Interviewer: The target is the sulfurtransferase TusE from Clostridia: MLPPVEQREAIKAKAEQRGINLTEDHWRLIEVSYAYYQKHQTICTLRKLIKLSGLEKKRIYQLFPGNPIGEISQITGLPMPKEC

The starting nanobody, numbered sequentially along its chain, is: QVQLQESGGGLVQAGGSLRLSCAAAGRLDDILAMGWFRQAPGKEREFVGTMGAFLGITYYADSVKGRFIISRDNAKNTVYLQMNSLKPEDTAVYYCAASEIASRRAGDFDYWGQGTQVTVSS

Structure prediction before any mutation:
Amino acid sequence: MLPPVEQREAIKAKAEQRGINLTEDHWRLIEVSYAYYQKHQTICTLRKLIKLSGLEKKRIYQLFPGNPIGEISQITGLPMPKEC
Amino acid sequence: QVQLQESGGGLVQAGGSLRLSCAAAGRLDDILAMGWFRQAPGKEREFVGTMGAFLGITYYADSVKGRFIISRDNAKNTVYLQMNSLKPEDTAVYYCAASEIASRRAGDFDYWGQGTQVTVSS
């Protein structure tokens, strides 16, 4: 388990490998996802991400085109839920 | 319910430093952000900075960036605001706030402390 600062650097490095330059809004979504996972042991759904970040669905897709939950899972290492 | 208690305010000369504390108690498990706002006489309450509850990602208003540092002590459930290179325009009542949403807007913060006065003399 990495300290928070080392965890943030690891996330940034993985995002850069995927062509994503993390902005403040990206980090807001990442923080929500990580906090949700620590409490519930599953990455949050898109609906929860919208609610807990205060960002609109459209903005979330601008930040993570295609599959926001999947992109966040890849750069954080948080496992995807098996619910579907 | 979440209760917040600020401390550490006071009078300081311009160029000086001051550290504010915000002790949190109650049901903290749903809190996603804690932060600081300030209100000068005759002005609207303004954002100073926030820290995310778990990864500790910080955001600062442009007016304080590089001078103020938010930190926390998880064992004490306390968030700090280290204010360096203080200016007379930093004079205000400083409020600690907490939110169940990861936001920087005052309207999204549900829990507030009573405020602590910071006065910076020229």

Designer: All structures and binding changes here are computed rather than measured, reflecting how a structure prediction model judges each variant's interface.

Interviewer: What does F54V/I57L, in the nanobody's CDR2, do?

Designer: Predicted binding is essentially unchanged, so the starting design remains the running best. V54 keeps the backbone hydrogen bond to target E31 and the contacts with target A35 and Q38, adding Y34. L57 lies against target R8 and W27, as isoleucine does. Binder Y59 loses its hydrogen bond to target E24's backbone.

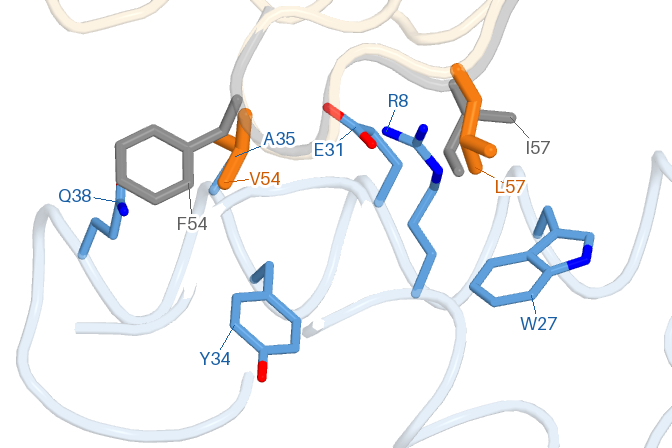
F54V/I57L near target R8, W27, E31, Y34, A35 and Q38, with old side chains gray, new ones orange and target residues blue. Throughout, dashed lines are the polar contacts of just the one model drawn; some don't hold up in repeat predictions, and the text doesn't count them.

Interviewer: And S103K/R104E, in CDR3?

Designer: It underperforms badly in silico, and the model cannot place it reliably. In the running best, S103 grazes target R28, while R104 forms salt bridges with target E24 and D25. The edits would put like charges together at both spots, so repulsion is a plausible cause.

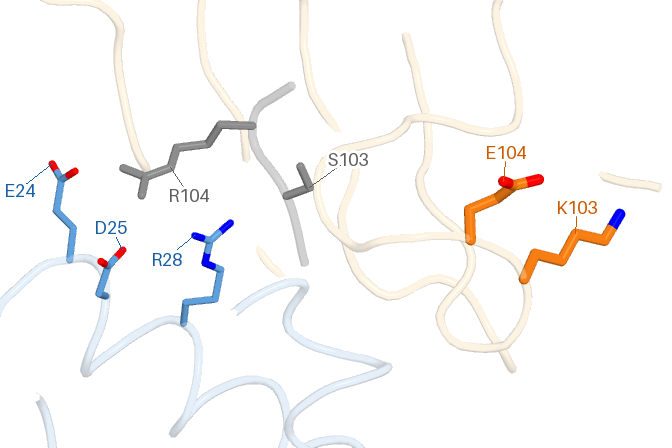
S103K/R104E laid onto the earlier pose, beside target E24, D25 and R28.

Interviewer: How does I57V/A106E fare?

Designer: This candidate is predicted to bind more tightly and becomes the running best. V57 still meets target R8 and W27, and CDR3 position 106 makes no lasting contact either way. Binder L55 gains target I30 and binder G56 gains a backbone hydrogen bond to target R8, although binder A102 stops nestling against target R28. The smaller valine may let CDR2 settle closer, but neither edit is tested alone.

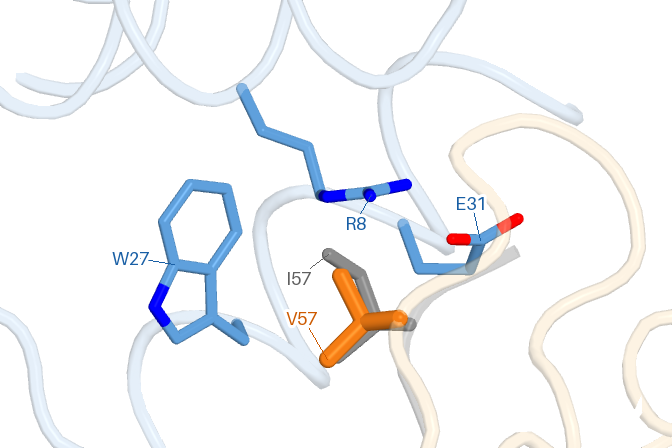
I57V beside target R8, W27 and E31.

Interviewer: What about E100I/A102N, in CDR3?

Designer: Predicted binding is reduced, so the pair is dropped. Position 100 only skims target L52 with either side chain. N102 keeps alanine's backbone hydrogen bonds to target R28 and L52 and adds further contact with R28, so the contacts don't explain the loss.

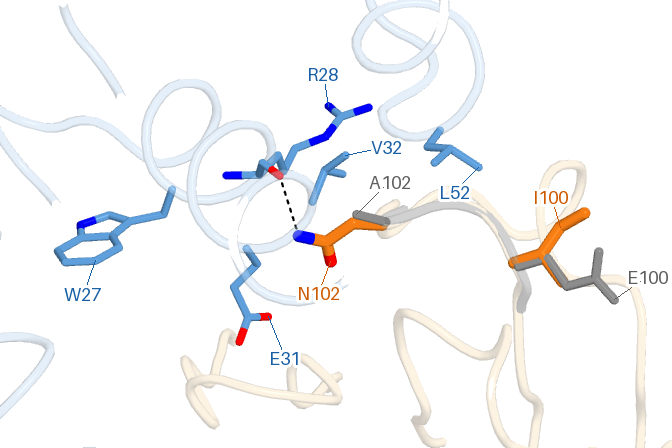
E100I/A102N among target W27, R28, E31, V32 and L52.

Interviewer: What happens with D29E/L32F/L55P/Y59E, across CDR1 and CDR2?

Designer: The set is predicted to be strongly deleterious, leaving no trustworthy pose. Before the edits, D29 brushes target K39, L32 rests on target L52, and Y59 on target E24. L55 fits among target Q7, I11, I30, E31 and Y34, its backbone hydrogen bonding to R8 and E31. Proline lacks a backbone NH and could disrupt that arrangement, while E59 might repel target E24.

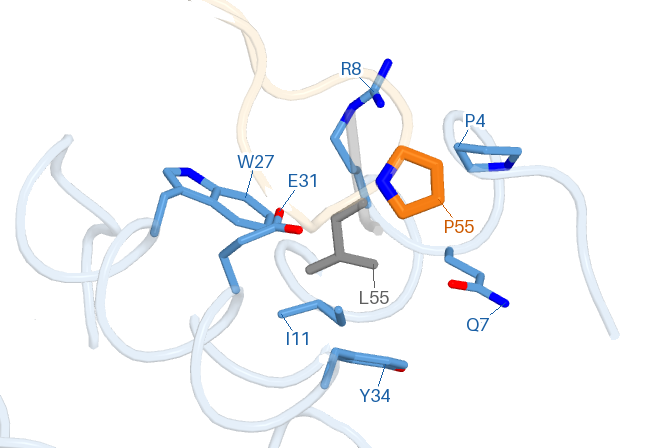
L55P laid onto the earlier pose, near target Q7, R8, I11, E31 and Y34.

Interviewer: And D30Y in CDR1, with G52S in CDR2?

Designer: Together they are predicted to be neutral, and the running best stands. Y30 trades a salt bridge with target K39 for packing against it. Binder S52 hydrogen bonds to target E31, which glycine hardly reaches. Binder L55 and A102 also pick up target W27 and R28, respectively. Gains and losses may cancel.

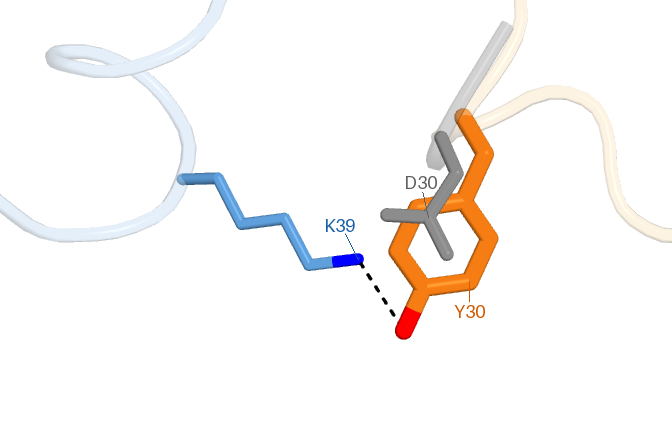
D30Y next to target K39.

Interviewer: What comes of L32H/F54L/V57I/R104S?

Designer: It is predicted to bind far more weakly, with no dependable placement. All three loops change where they meet the target: L32 at target L52, F54 at target E31 and A35, V57 at target R8 and W27, and R104 at its salt bridge with target E24. Isoleucine 57 already works in the starting design, making it an unlikely sole cause.

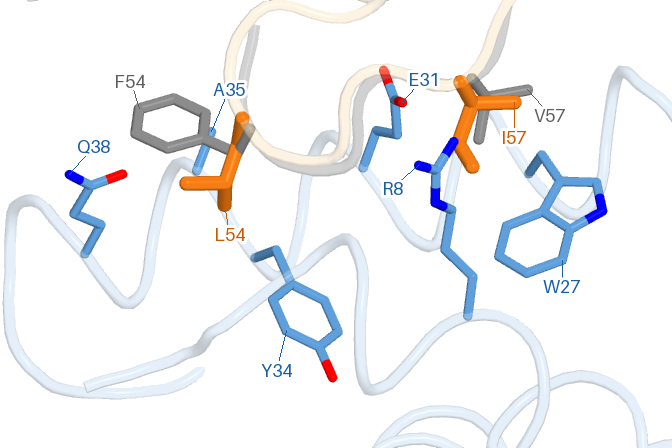
F54L and V57I near target R8, W27, E31, Y34, A35 and Q38.

Interviewer: How about D29Y/F54Y/L55Y/Y59V?

Designer: This candidate underperforms in silico, and its pose is uncertain. Tyrosine may be too bulky for L55's place between target I11 and Y34, and valine may be too short to replace Y59 against target E24. The edits at binder 29 and 54, near target K39 and A35, could also contribute.

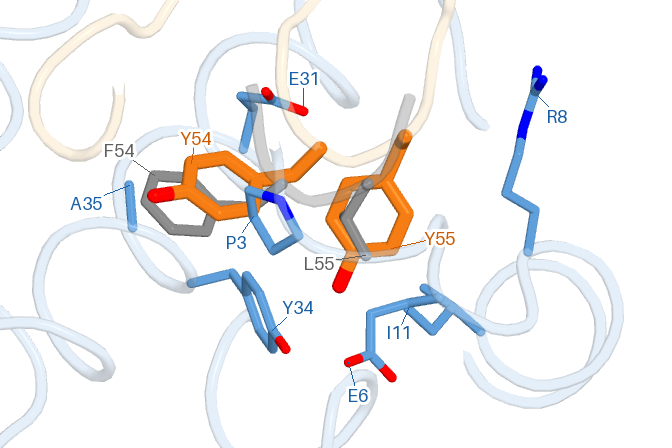
F54Y and L55Y with target R8, I11, E31, Y34 and A35.

Interviewer: What does A33F in CDR1 do alongside F54V?

Designer: Predicted binding is greatly improved, giving a new running best. F33 lightly touches target R28 and E31, where alanine has no stable contact. V54 keeps the backbone bond to target E31 and extends from A35 to Y34 and Q38. Binder Y59 gains target W27 and R28, and binder A102 regains its packing with R28. Since F54V appeared in a neutral pair earlier, F33 may be the main contributor, perhaps by bracing the loops, but the backgrounds differ.

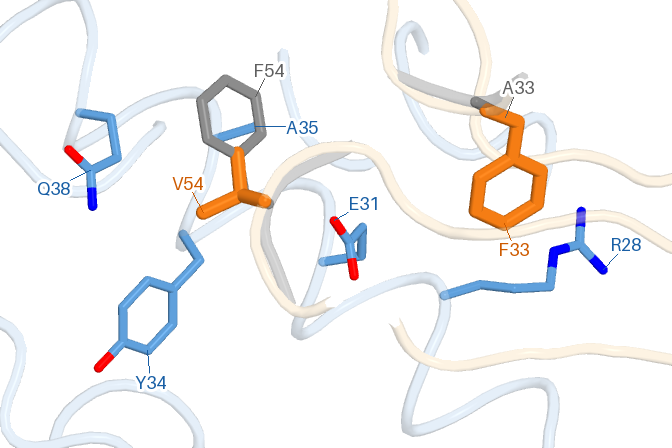
A33F/F54V facing target R28, E31, Y34, A35 and Q38.

Interviewer: And A53S in CDR2, with D108Y in CDR3?

Designer: The pair outperforms the running best in silico and is carried forward. Binder S53 retains alanine's backbone hydrogen bond to target E31, and Y108 just reaches target G54, in a loop. Binder L32 loosens from target L52, and binder A102 from target R28. These contacts offer no clear reason for the gain.

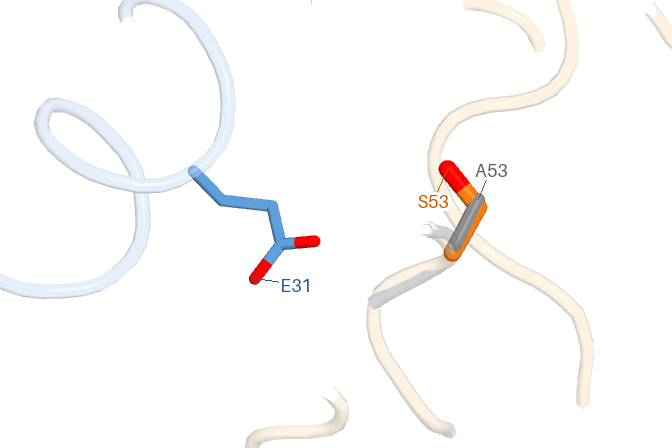
A53S beside target E31.

Interviewer: What is the effect of V57I/I101L?

Designer: Predicted binding falls sharply, so both are discarded. I57 keeps target R8 and W27 and adds E31. The larger change is in CDR3: I101 sits against target L52 and S53, whereas L101 lies by target A35, Y36 and K39. Binder A102 loses its backbone bonds to target R28 and L52. Isoleucine's branching close to the backbone may help hold this loop in place.

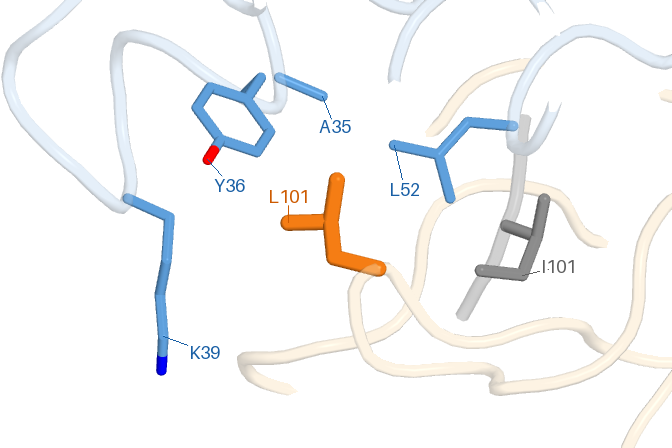
I101L with the old binder laid onto the new pose, near target A35, Y36, K39 and L52.

Interviewer: What about F33G/S103Y?

Designer: These are predicted to be highly deleterious. G33 gives up the ring's light contact with target R28, while Y103 leans on that arginine instead. CDR3 loses binder I101's contact with target S53, binder A102's backbone bond to target R28, and binder R104's salt bridge with target E24. A ring at 103 apparently cannot substitute for one at 33.

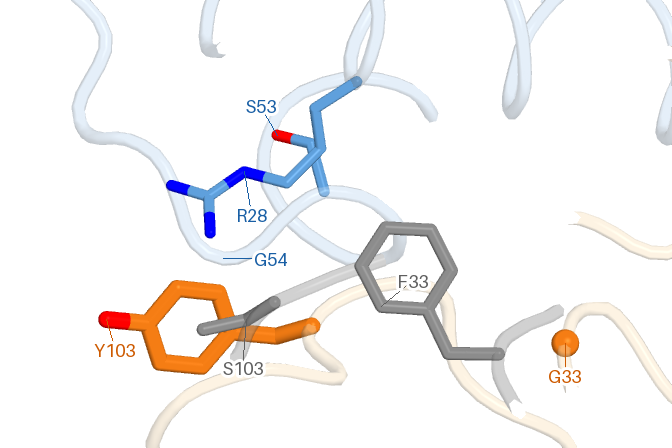
F33G/S103Y near target R28, S53 and G54.

Interviewer: How does D29N/L55I turn out?

Designer: It is predicted to bind much more weakly. N29 loses a faint contact with target K39. I55 keeps the backbone bonds to target R8 and E31, but its side chain leaves Q7, I11 and I30 for R8 and W27. Binder V57 also loses target R8. This site may suit leucine's shape, beyond simply needing something hydrophobic.

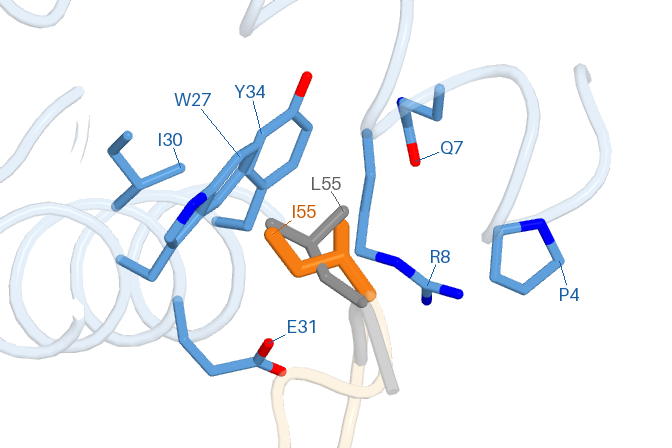
L55I among target Q7, R8, W27, I30, E31 and Y34.

Interviewer: And D30F/Y59L?

Designer: This one underperforms by a wide margin in silico. F30 forfeits the salt bridge and scarcely meets target K39. L59 keeps target E24 and R28 but loses W27. An aromatic at 30 was tolerated in an earlier pair, so I suspect the loss of Y59's broad ring, though neither edit is isolated.

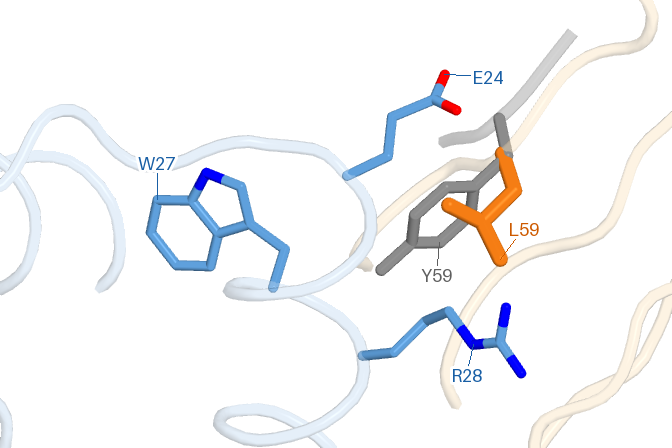
Y59L beside target E24, W27 and R28.

Interviewer: What happens with L32E/A102E?

Designer: Predicted binding is severely reduced, and the model settles on no reliable arrangement. L32 lies loosely by target V32, A35 and L52, a nonpolar patch where a carboxylate would probably be costly. A102 holds target R28 and L52 through its backbone, and glutamate may crowd that close approach.

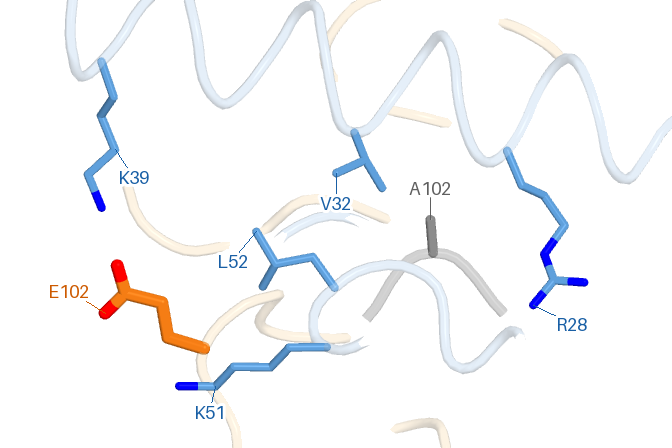
A102E laid onto the earlier pose, near target R28, V32, K39, K51 and L52.

Interviewer: How does R104K/Y108G do?

Designer: It is predicted to bind more weakly and is set aside. K104 stays positive but leaves target E24 and only grazes target K51. G108 loses the slight touch on target G54. Binder V57, Y59 and I101 lose target R8, W27 and L52, respectively, suggesting a wider shift in the pose.

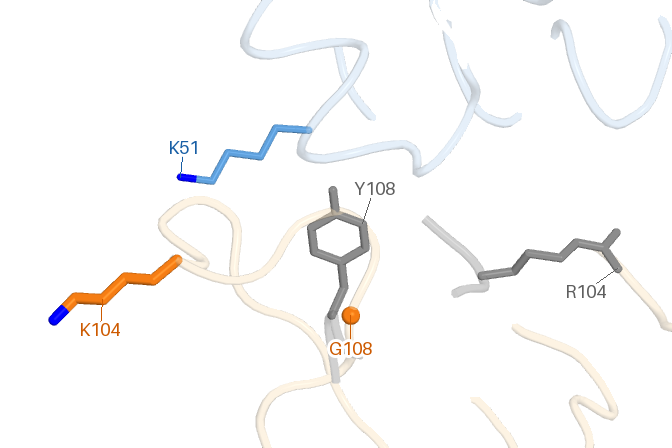
R104K/Y108G with the old binder laid onto the new pose, showing target K51.

Interviewer: And G56A/R104L/G107E/F109Y?

Designer: The set is predicted to be beneficial and becomes the running best. In CDR2, A56 makes a backbone hydrogen bond to target R8, which glycine only brushes in the previous running best. Alanine may stiffen the loop. Binder F33 closes on target R28, and binder Y59 hydrogen bonds to R28's backbone. L104 gives up the salt bridge with target E24, so that bridge appears dispensable here. E107 and Y109 make no persistent target contact, and no single edit can take the credit.

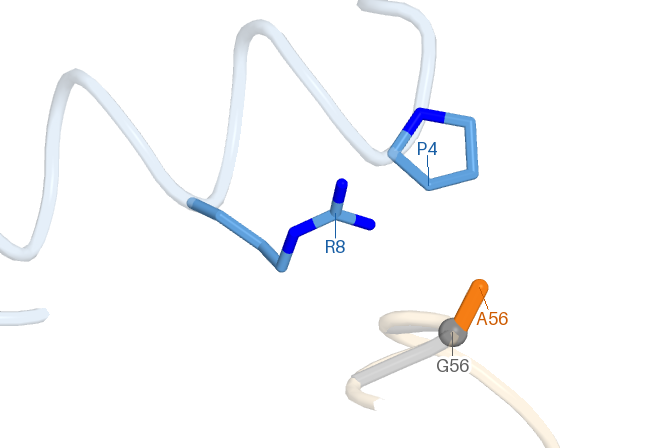
G56A near target P4 and R8.

Interviewer: Which design comes out best overall?

Designer: That one, which has a confidently modelled interface and is predicted to bind far more tightly than the start. It carries A33F/A53S/F54V/G56A/I57V/R104L/A106E/G107E/D108Y/F109Y, and its sequence is: QVQLQESGGGLVQAGGSLRLSCAAAGRLDDILFMGWFRQAPGKEREFVGTMGSVLAVTYYADSVKGRFIISRDNAKNTVYLQMNSLKPEDTAVYYCAASEIASLREEYYDYWGQGTQVTVSS

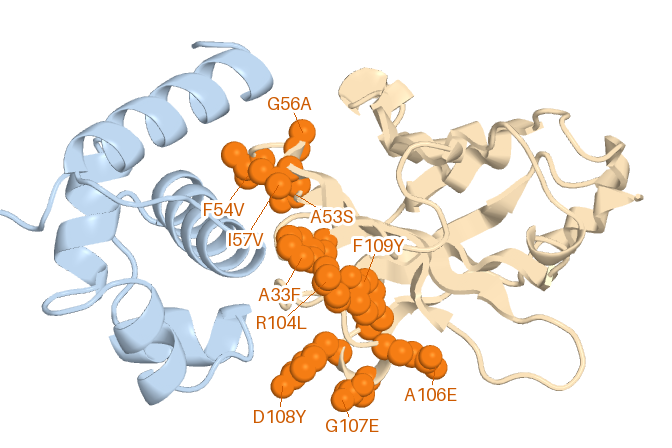
The whole final complex, with the target pale blue, the binder pale orange and side chains that differ from the start as orange spheres.

Interviewer: So what does this target want from a binder?

Designer: The predictions favor a CDR2 held close to the target's helices, with the backbone of binder 53 to 55 bonding to target E31, and that of 55 and 56 to target R8. They favor compact valines at binder 54, against target Y34, A35 and Q38, and at 57, against target R8 and W27. Leucine suits binder 55, reaching target Q7, I11 and Y34, although every replacement there came with an edit at 29.

Aromatic rings are favored at binder 33, by target R28 and E31, and at 59, across target E24, W27 and R28. In CDR3, the preference is for I101 against target L52 and S53, followed by a small A102 whose backbone bonds to target R28 and L52. Binder D30 pairs with target K39, but neither that salt bridge nor one from binder 104 looks essential.

Since the edits came in groups, the cautions are inferences. The predictions disfavor reshaping binder 55 or 101, removing the rings at 33 or 59, enlarging 102 or 103, making 32 polar, and placing an acid beside target E24.